The target is a NadR/Ttd14 AAA domain-containing protein from Actinomycetota. Its site is a mostly helical surface, with alanines and larger hydrophobic residues among polar and charged ones.

Target sequence: MSVPKTPAAPVQVISLIGGECSGKSTLATELAATLDGVFVVEQLRLFVDEHGRTPAEQEQAGIFKAQVAAEALAEQTARSAGKSWVIGDPAALMTAIYSIAYFDDRSLLDEAVEHQFRYALTIWCDIDLPWQADGDQRDGPHERERVHRVIADVVASEHLDVLKVQGSVNERVDQVVAALGSASRS

The starting design is a 65-residue minibinder with two helices: QETLEELIDAVLDVALEPIEEFIEDVVRDLDGKSGEDIKAEVSTFLFLMVPSVKENIETIIQAAQ

A model of the two together, with the target as the first chain:
Amino acid sequence: MSVPKTPAAPVQVISLIGGECSGKSTLATELAATLDGVFVVEQLRLFVDEHGRTPAEQEQAGIFKAQVAAEALAEQTARSAGKSWVIGDPAALMTAIYSIAYFDDRSLLDEAVEHQFRYALTIWCDIDLPWQADGDQRDGPHERERVHRVIADVVASEHLDVLKVQGSVNERVDQVVAALGSASRS
Amino acid sequence: QETLEELIDAVLDVALEPIEEFIEDVVRDLDGKSGEDIKAEVSTFLFLMVPSVKENIETIIQAAQ
């Protein structure tokens, strides 16, 4: 028995932030396909599907922690499958953003900002796409704008390192791949 | 085969790690939270973890085939 243990390949997490109708989920799906990455199951979506409602304020902390745990599970899955990428839609930060936007509750923000340092790249999906309903929430243009403004305020005040992407889904994928490929020229 | 069992064991270990870390975090913050808030946090976290573990196990099995 001398089969050397292959060192685990580094697994990097790309996360996405953006509100409803920002094209975030479409971009995440295309990135996972392009990079052959492991997709992180969105805990808010699971919550809504199972409860038939959006979370209460006091449920937000559990969702945040579950998203962090789901990322860790996806990283292990990627490592075991020999894959280098995990695509997190959304970043765990979005739970803190929603807590601010809907509950005026900043209690998750410090932990969420600290968690941002674990991501290799955070992609900020711009709201330049036409508004359209995306999922069970019908927040409309005003809610979409409010969430985006909270994102912008947090990114600025916390000095978060994010890649803001714009345009069609294909243009957004190209922007991401270009950002990643600055270290890889094959 | 032996490699598949090792992969399954690794996934279960990872799943337990986040649950242990979560419990430690809750215990660490007990003074700062009401009992109702702790119950909501714990109930929500545990309810969500089962589907996430299932999805990851399915992905690993598919990758091994």
């Amino acid at each position: 028995m001398s089969v050397p243990k292959t060192p685990a390949a580094p697994v990097q997490v790309i996360s996405l932030i953006g509100g409803e109708c920002s094209g975030k989920s479409t971009l995440a799906t295309e990135l996972a396909a392009t990079l052959d990455g492991v997709f992180v199951v969105e805990q808010l979506r699971l919550f809504v599907d199972e409860h038939g409602r959006t979370p209460a304020e006091q449920e937000q902390a559990g969702i945040f922690k579950a998203q962090v745990a789901a990322e860790a599970l996806a990283e292990q899955t990627a490592r075991s499958a020999g894959k280098s990428w995990v695509i997190g839609d959304p970043a765990a930060l979005m739970t803190a953003i929603y807590s601010i936007a809907y509950f005026d509750d900043r209690s998750l923000l410090d932990e969420a900002v600290e968690h941002q340092f674990r991501y290799a790249l955070t992609i900020w999906c711009d709201i330049d796409l036409p508004w359209q309903a995306d999922g069970d929430q019908r927040d409309g243009p005003h809610e979409r704008e409010r969430v985006h403004r909270v994102i912008a305020d947090v990114v600025a005040s916390e000095h978060l390192d994010v890649l803001k992407v714009q345009g069609s889904v294909n243009e957004r994928v190209d922007q991401v791949v270009a950002a990643l490929g600055s270290a890889s020229r094959s | 085969q032996e490699t598949l069992e090792e992969l399954i064991d690794a996934v279960l270990d990872v799943a337990l790690e986040p649950i242990e870390e979560f419990i430690e975090d809750v215990v660490r913050d007990l003074d700062g939270k009401s009992g109702e808030d702790i119950k909501a946090e714990v109930s929500t976290f545990l309810f969500l973890m089962v589907p996430s573990v299932k999805e990851n196990i399915e992905t690993i099995i598919q990758a091994a085939q």

All structures and effects here are computed rather than measured, with each effect coming from a comparison of predicted interfaces. Every trial is judged against the parent, meaning the best design so far.

Trial 1, Phe47Met, is predicted to leave binding about the same. On the binder's second helix, methionine keeps the ring's contacts with target Glu50 and His51 and also reaches the target's own Phe47. A ring seems unnecessary here, but the parent stays.

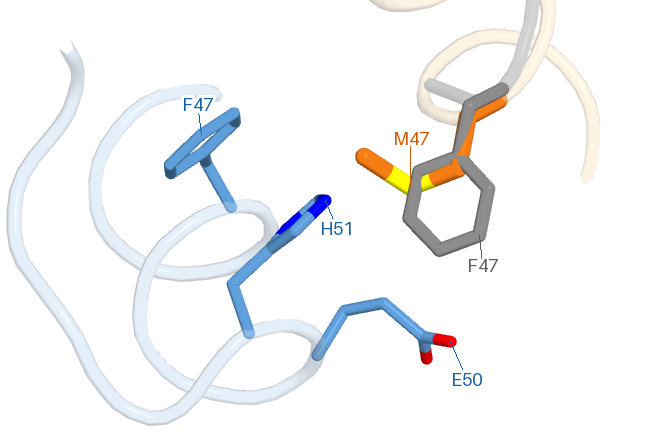
Phe47Met, with the old side chain in gray, the new one in orange, and target Phe47, Glu50 and His51 in blue. Only one of the repeated predictions is pictured each time, with dashes for its possible hydrogen bonds; only those that persist from model to model count as bonds in the text.

Trial 2 makes Ala10Tyr on the first helix, and the predicted effect is neutral. Neither side chain holds a steady contact with the target, so alanine remains.

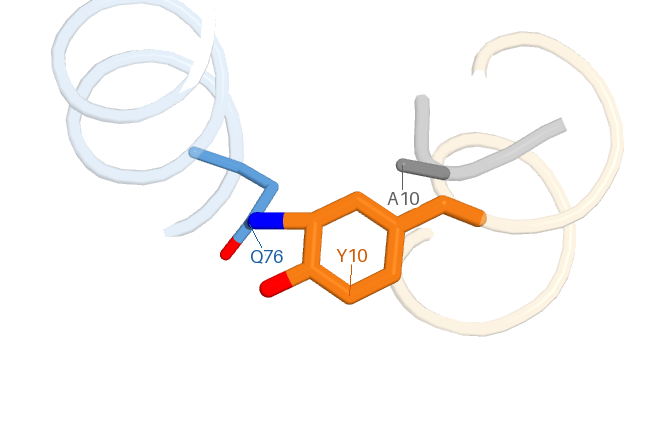
Ala10Tyr, shown with target Gln76.

In trial 3, Leu48Phe is expected to hurt badly and is dropped. Leucine, in the middle of the second helix, nestles among target Gln43, Leu46, Phe47, Ile63 and Ala66. With phenylalanine the binder cannot be placed reliably. This largely hydrophobic pocket may be the wrong shape for a rigid ring.

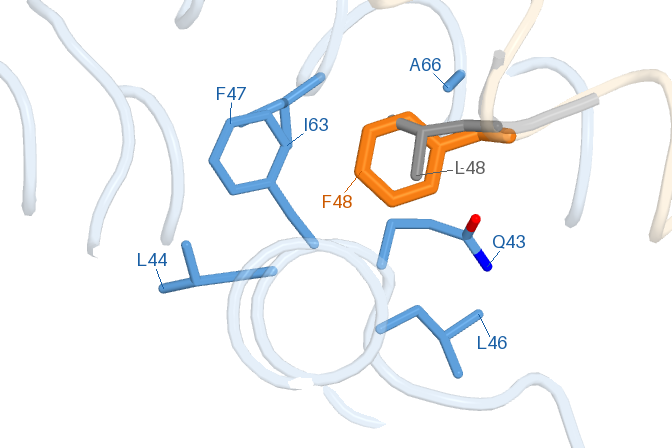
Leu48Phe among target Gln43, Leu44, Leu46, Phe47, Ile63 and Ala66.

Trial 4, Leu48Lys, is predicted to weaken binding severely. Again no dependable binding arrangement emerges, plausibly because burying a charge among those nonpolar side chains is costly. Leucine stays.

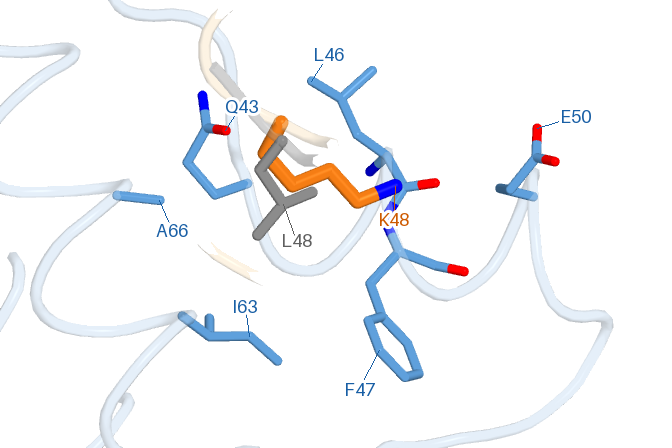
Leu48Lys with target Gln43, Leu46, Phe47, Glu50, Ile63 and Ala66.

Trial 5 introduces Glu55Ile, and the predicted effect is positive. The second-helix glutamate only grazes Val41 in a target loop, whereas isoleucine rests against it, probably offering a better nonpolar partner. A close approach between the positive charges of binder Lys33 and target Lys65 also disappears. This design becomes the parent.

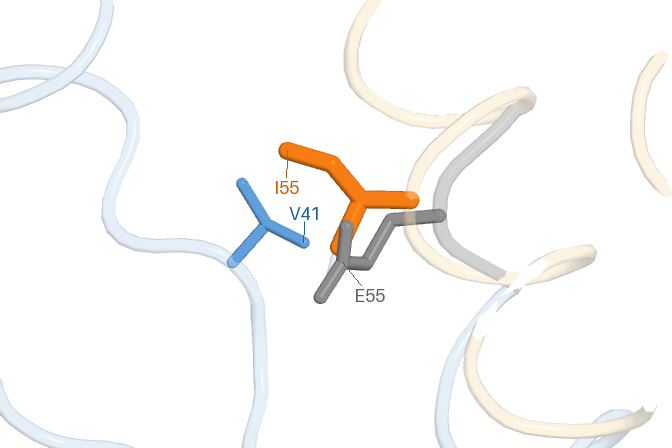
Glu55Ile beside target Val41.

Trial 6 combines Ala10Leu, Thr44Ser and Leu48Tyr, with a strongly negative predicted effect. In the parent, Ala10 brushes target Gln76 and Ser80, Thr44 lies against target Phe47, Gly62 and Ile63, and Leu48 fills its pocket. The mutant's placement is uncertain, and all three mutations are dropped. Tyrosine is the natural suspect after the phenylalanine result, though this trial does not isolate it.

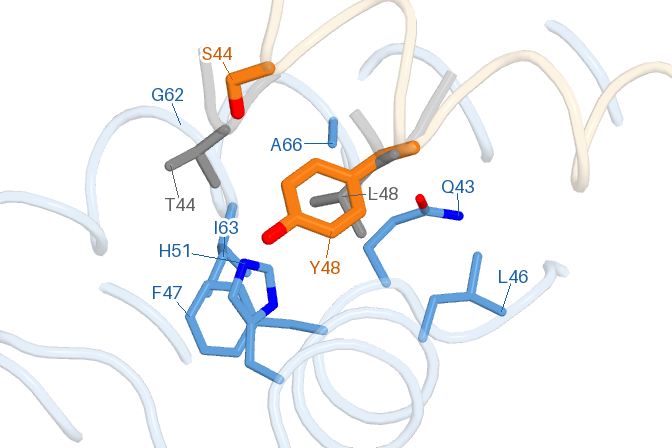
Leu48Tyr and Thr44Ser with target residues including Leu46, Phe47, Gly62 and Ile63.

Trial 7, Phe45Ser, is expected neither to help nor to hurt. The second-helix ring covers target Lys65, Ala66 and Ala69, while serine meets only Gly62. Compensation may come from the first helix, where binder Glu17 gains a hydrogen bond to target Gln76 and binder Pro18 shifts from target Ala69 to Ala72 and Leu73. The parent keeps phenylalanine.

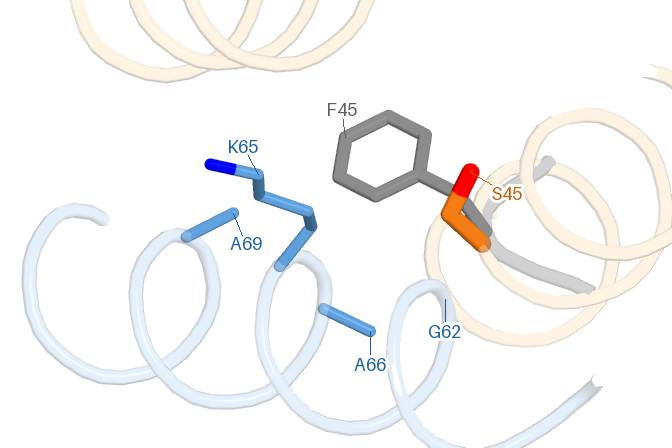
Phe45Ser with target Gly62, Lys65, Ala66 and Ala69.

For Val14Leu in trial 8, the prediction is essentially unchanged. Both residues sit against target Gln76 from the first helix, so the longer side chain finds no new partner and is not kept.

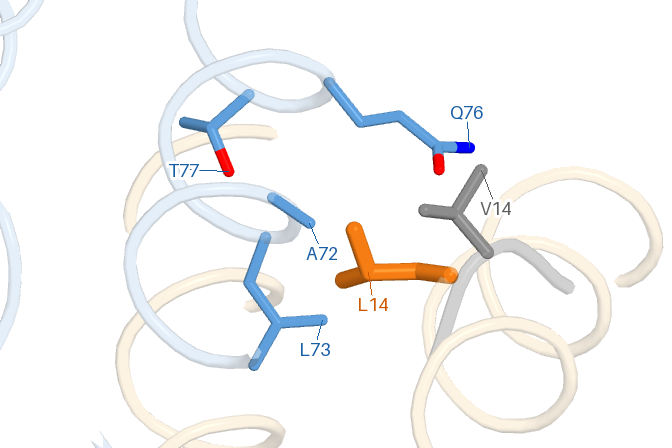
Val14Leu with target Ala72, Leu73, Gln76 and Thr77.

Trial 9 makes Phe22His, with a neutral predicted effect. This first-helix position trades target Lys65 for Val68 and Ala69. Binder Asp25 loses its salt bridge to that lysine, while binder Val26 comes into contact with it and binder Pro18 shifts along the target helix. The changes seem to cancel, and the parent stands.

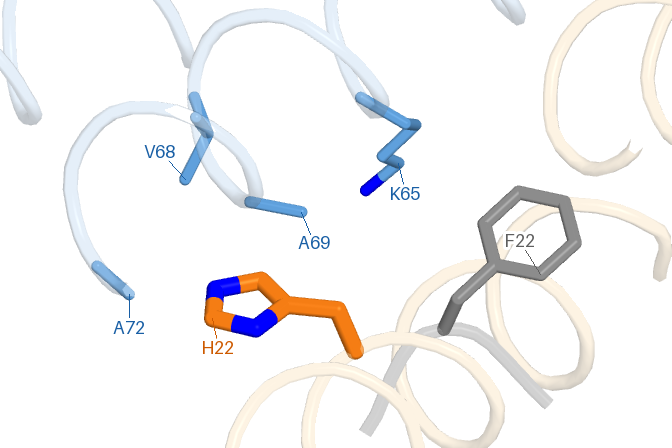
Phe22His with target Lys65, Val68, Ala69 and Ala72.

In trial 10, Phe47Tyr is predicted to make little difference. Tyrosine still lies against target Glu50 and His51 and adds a hydrogen bond to the glutamate. Such a bond may gain little if it merely replaces one to water. The mutation is not retained.

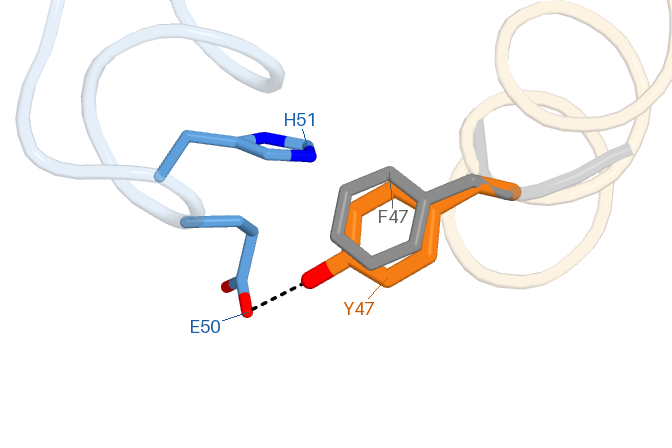
Phe47Tyr beside target Glu50 and His51.

Trial 11, Phe22Leu, is predicted to weaken binding and is dropped. Like histidine, leucine leaves target Lys65 for Val68 and Ala69, and binder Asp25 loses its salt bridge. Since histidine is tolerated, that loss alone cannot explain the result. A flat ring may suit this position better, or the contact binder Val26 makes in the histidine variant may matter.

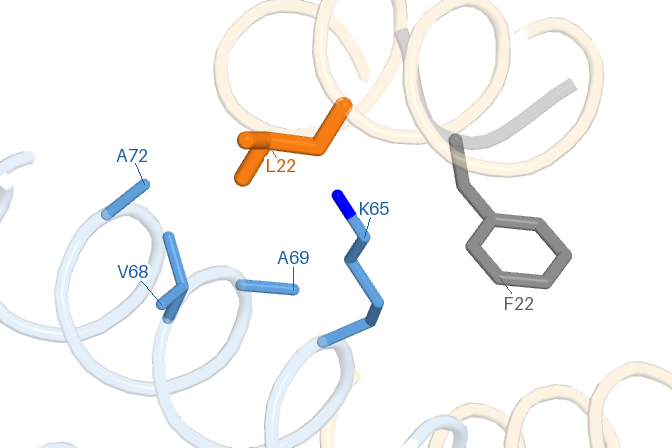
Phe22Leu with target Lys65, Val68, Ala69 and Ala72.

Trial 12 introduces Pro51Lys, which is expected to help and joins the parent. Proline rests on target Leu46 and lysine hardly reaches it, so direct contact does not explain the gain. Removing a proline may let the second helix settle into a more regular shape. Elsewhere, binder Ala10 and Val14 pick up target Gln76 and Ala72 respectively, while binder Phe45 and Met49 lose target Ala69 and Ala66.

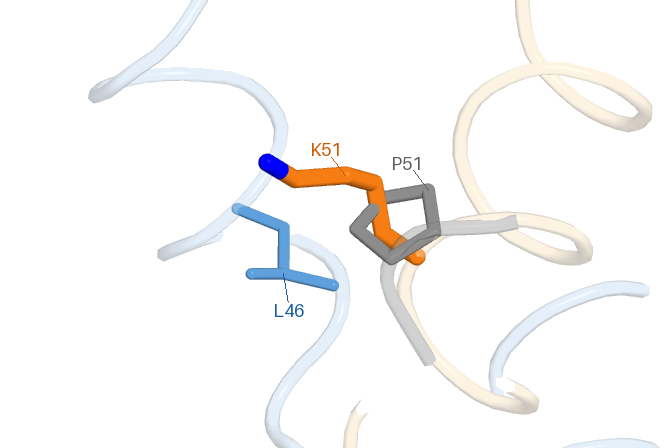
Pro51Lys beside target Leu46.

Trial 13 combines Ala15Lys, Leu48Val and Asn56Asp, and is predicted to weaken binding greatly. The shorter valine keeps target Gln43 and Phe47 but loses Leu46, Ile63 and Ala66. Aspartate gives up asparagine's contact with target Leu73 and its hydrogen bond to Thr77, although the new lysine leans on Leu73 more than alanine does. Either loss could be responsible, and none of the mutations is kept.

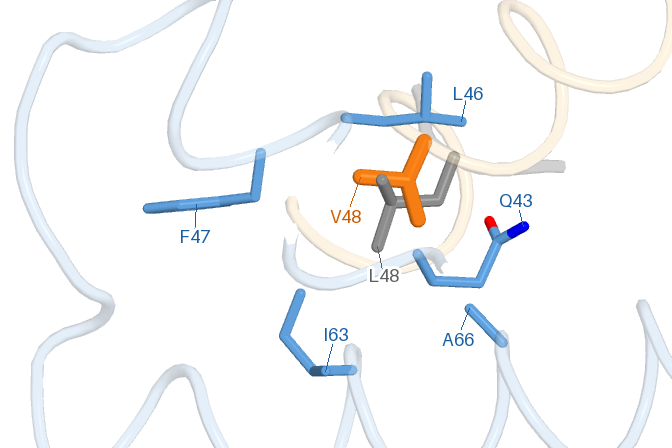
Leu48Val among target Gln43, Leu46, Phe47, Ile63 and Ala66.

For Ala40Ile in trial 14, the predicted effect is positive. Early in the second helix, alanine scarcely reaches target Gln58 and Glu59, whereas isoleucine lies against both, probably using the nonpolar stems of their side chains. Farther along, binder Phe45, Phe47 and Met49 gain contacts with target Ala69, His51 and Leu73 respectively. The mutation is carried forward.

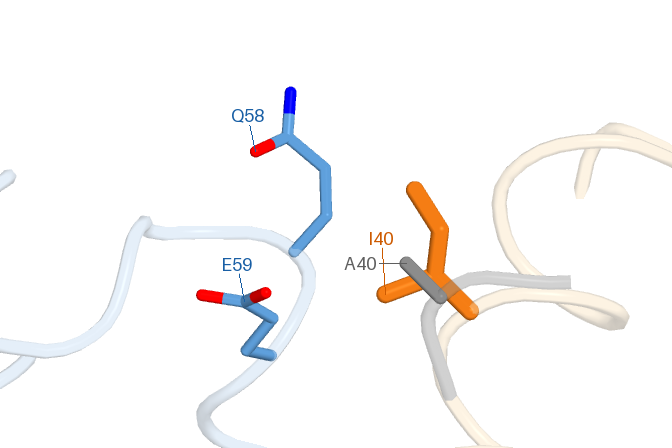
Ala40Ile beside target Gln58 and Glu59.

Trial 15 combines Leu7Lys, Ile40Trp and Thr44Ser, and is predicted to strengthen binding. Lysine preserves leucine's contact with target Ser80. Tryptophan leaves target Gln58, lies against His51 and hydrogen-bonds to Glu59, a pairing suited to a broad ring with an NH donor. Serine only skims target Phe47 and His51, where threonine rests on Phe47 and Gly62. Tryptophan may contribute, but the credit cannot be divided, and all three enter the parent.

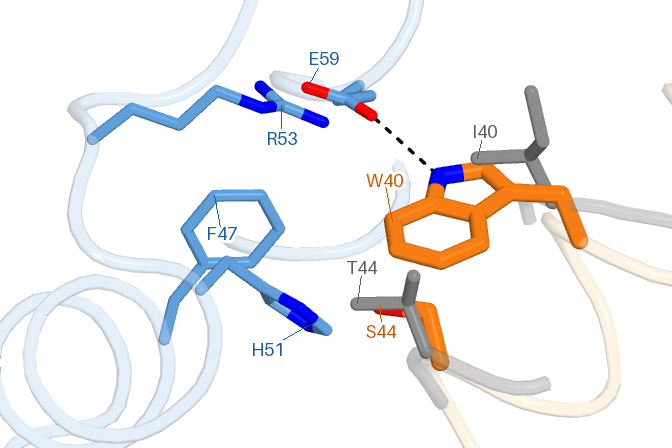
Ile40Trp and Thr44Ser, with the old binder overlaid on the new pose, near target Phe47, His51, Arg53 and Glu59.

Trial 16, Asp29Glu, has no appreciable predicted effect. Neither residue engages the target steadily from the binder's connecting loop, and aspartate stays.

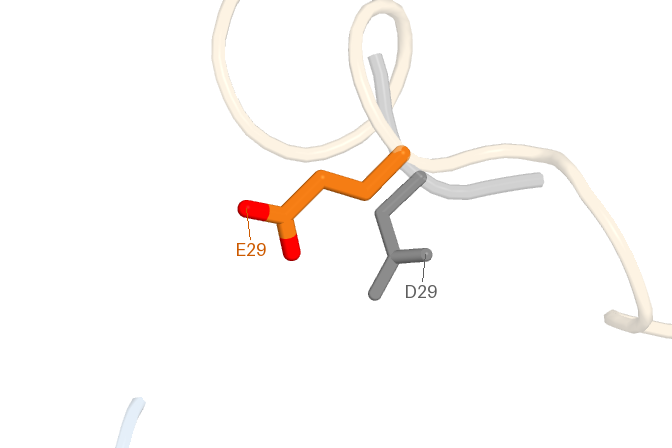
Asp29Glu, with no target residue near enough to show.

In trial 17, Phe47Lys is expected to leave binding much as it is. A salt bridge to target Glu50 replaces the ring's contact with that residue, and binder Lys51 forms one too. The cost of stripping water from these charges may offset their attraction. The parent is unchanged.

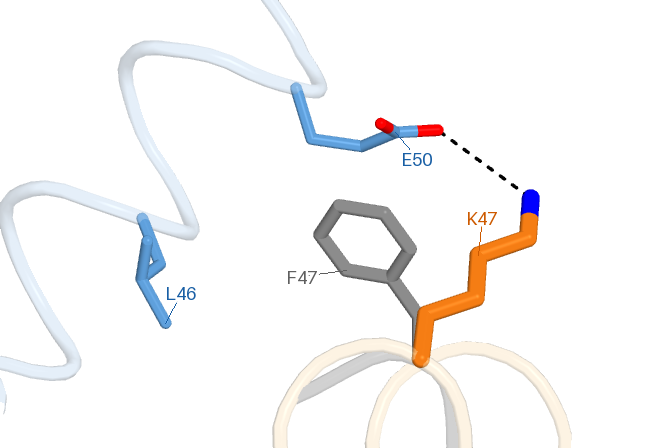
Phe47Lys with target Leu46 and Glu50.

The best design overall comes from trial 15 and is predicted to bind far better than the start, with a confidently modelled interface. Relative to the start, it carries Leu7Lys, Ala40Trp, Thr44Ser, Pro51Lys and Glu55Ile.

Final sequence: QETLEEKIDAVLDVALEPIEEFIEDVVRDLDGKSGEDIKWEVSSFLFLMVKSVKINIETIIQAAQ

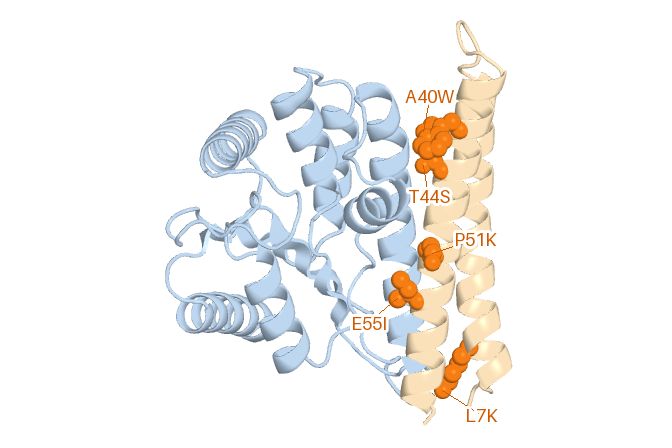
The final complex, with the target in pale blue, the binder in pale orange and the side chains that differ from the start as orange spheres.

For this target, the predictions favor leucine at binder position 48, seated against target Leu46, Phe47 and Ala66. Along the same helix, they favor a hydrophobic residue at 55 for target Val41, lysine over proline at 51, and a larger side chain at 40 near target Glu59, either isoleucine or, with its accompanying mutations, tryptophan. Binder Ser52 and Asn56 supply hydrogen bonds to target Gln43 and Thr77, though neither is tested alone. On the first helix, a ring at 22 is preferred to leucine.

Binder positions 10, 14, 29, 45 and 47 tolerate the single mutations tried, and extra polar bonds to target Glu50 bring no clear predicted gain. The main thing to avoid is replacing binder Leu48: every design with an aromatic, charged or shorter residue there, alone or with other mutations, is predicted to bind far worse.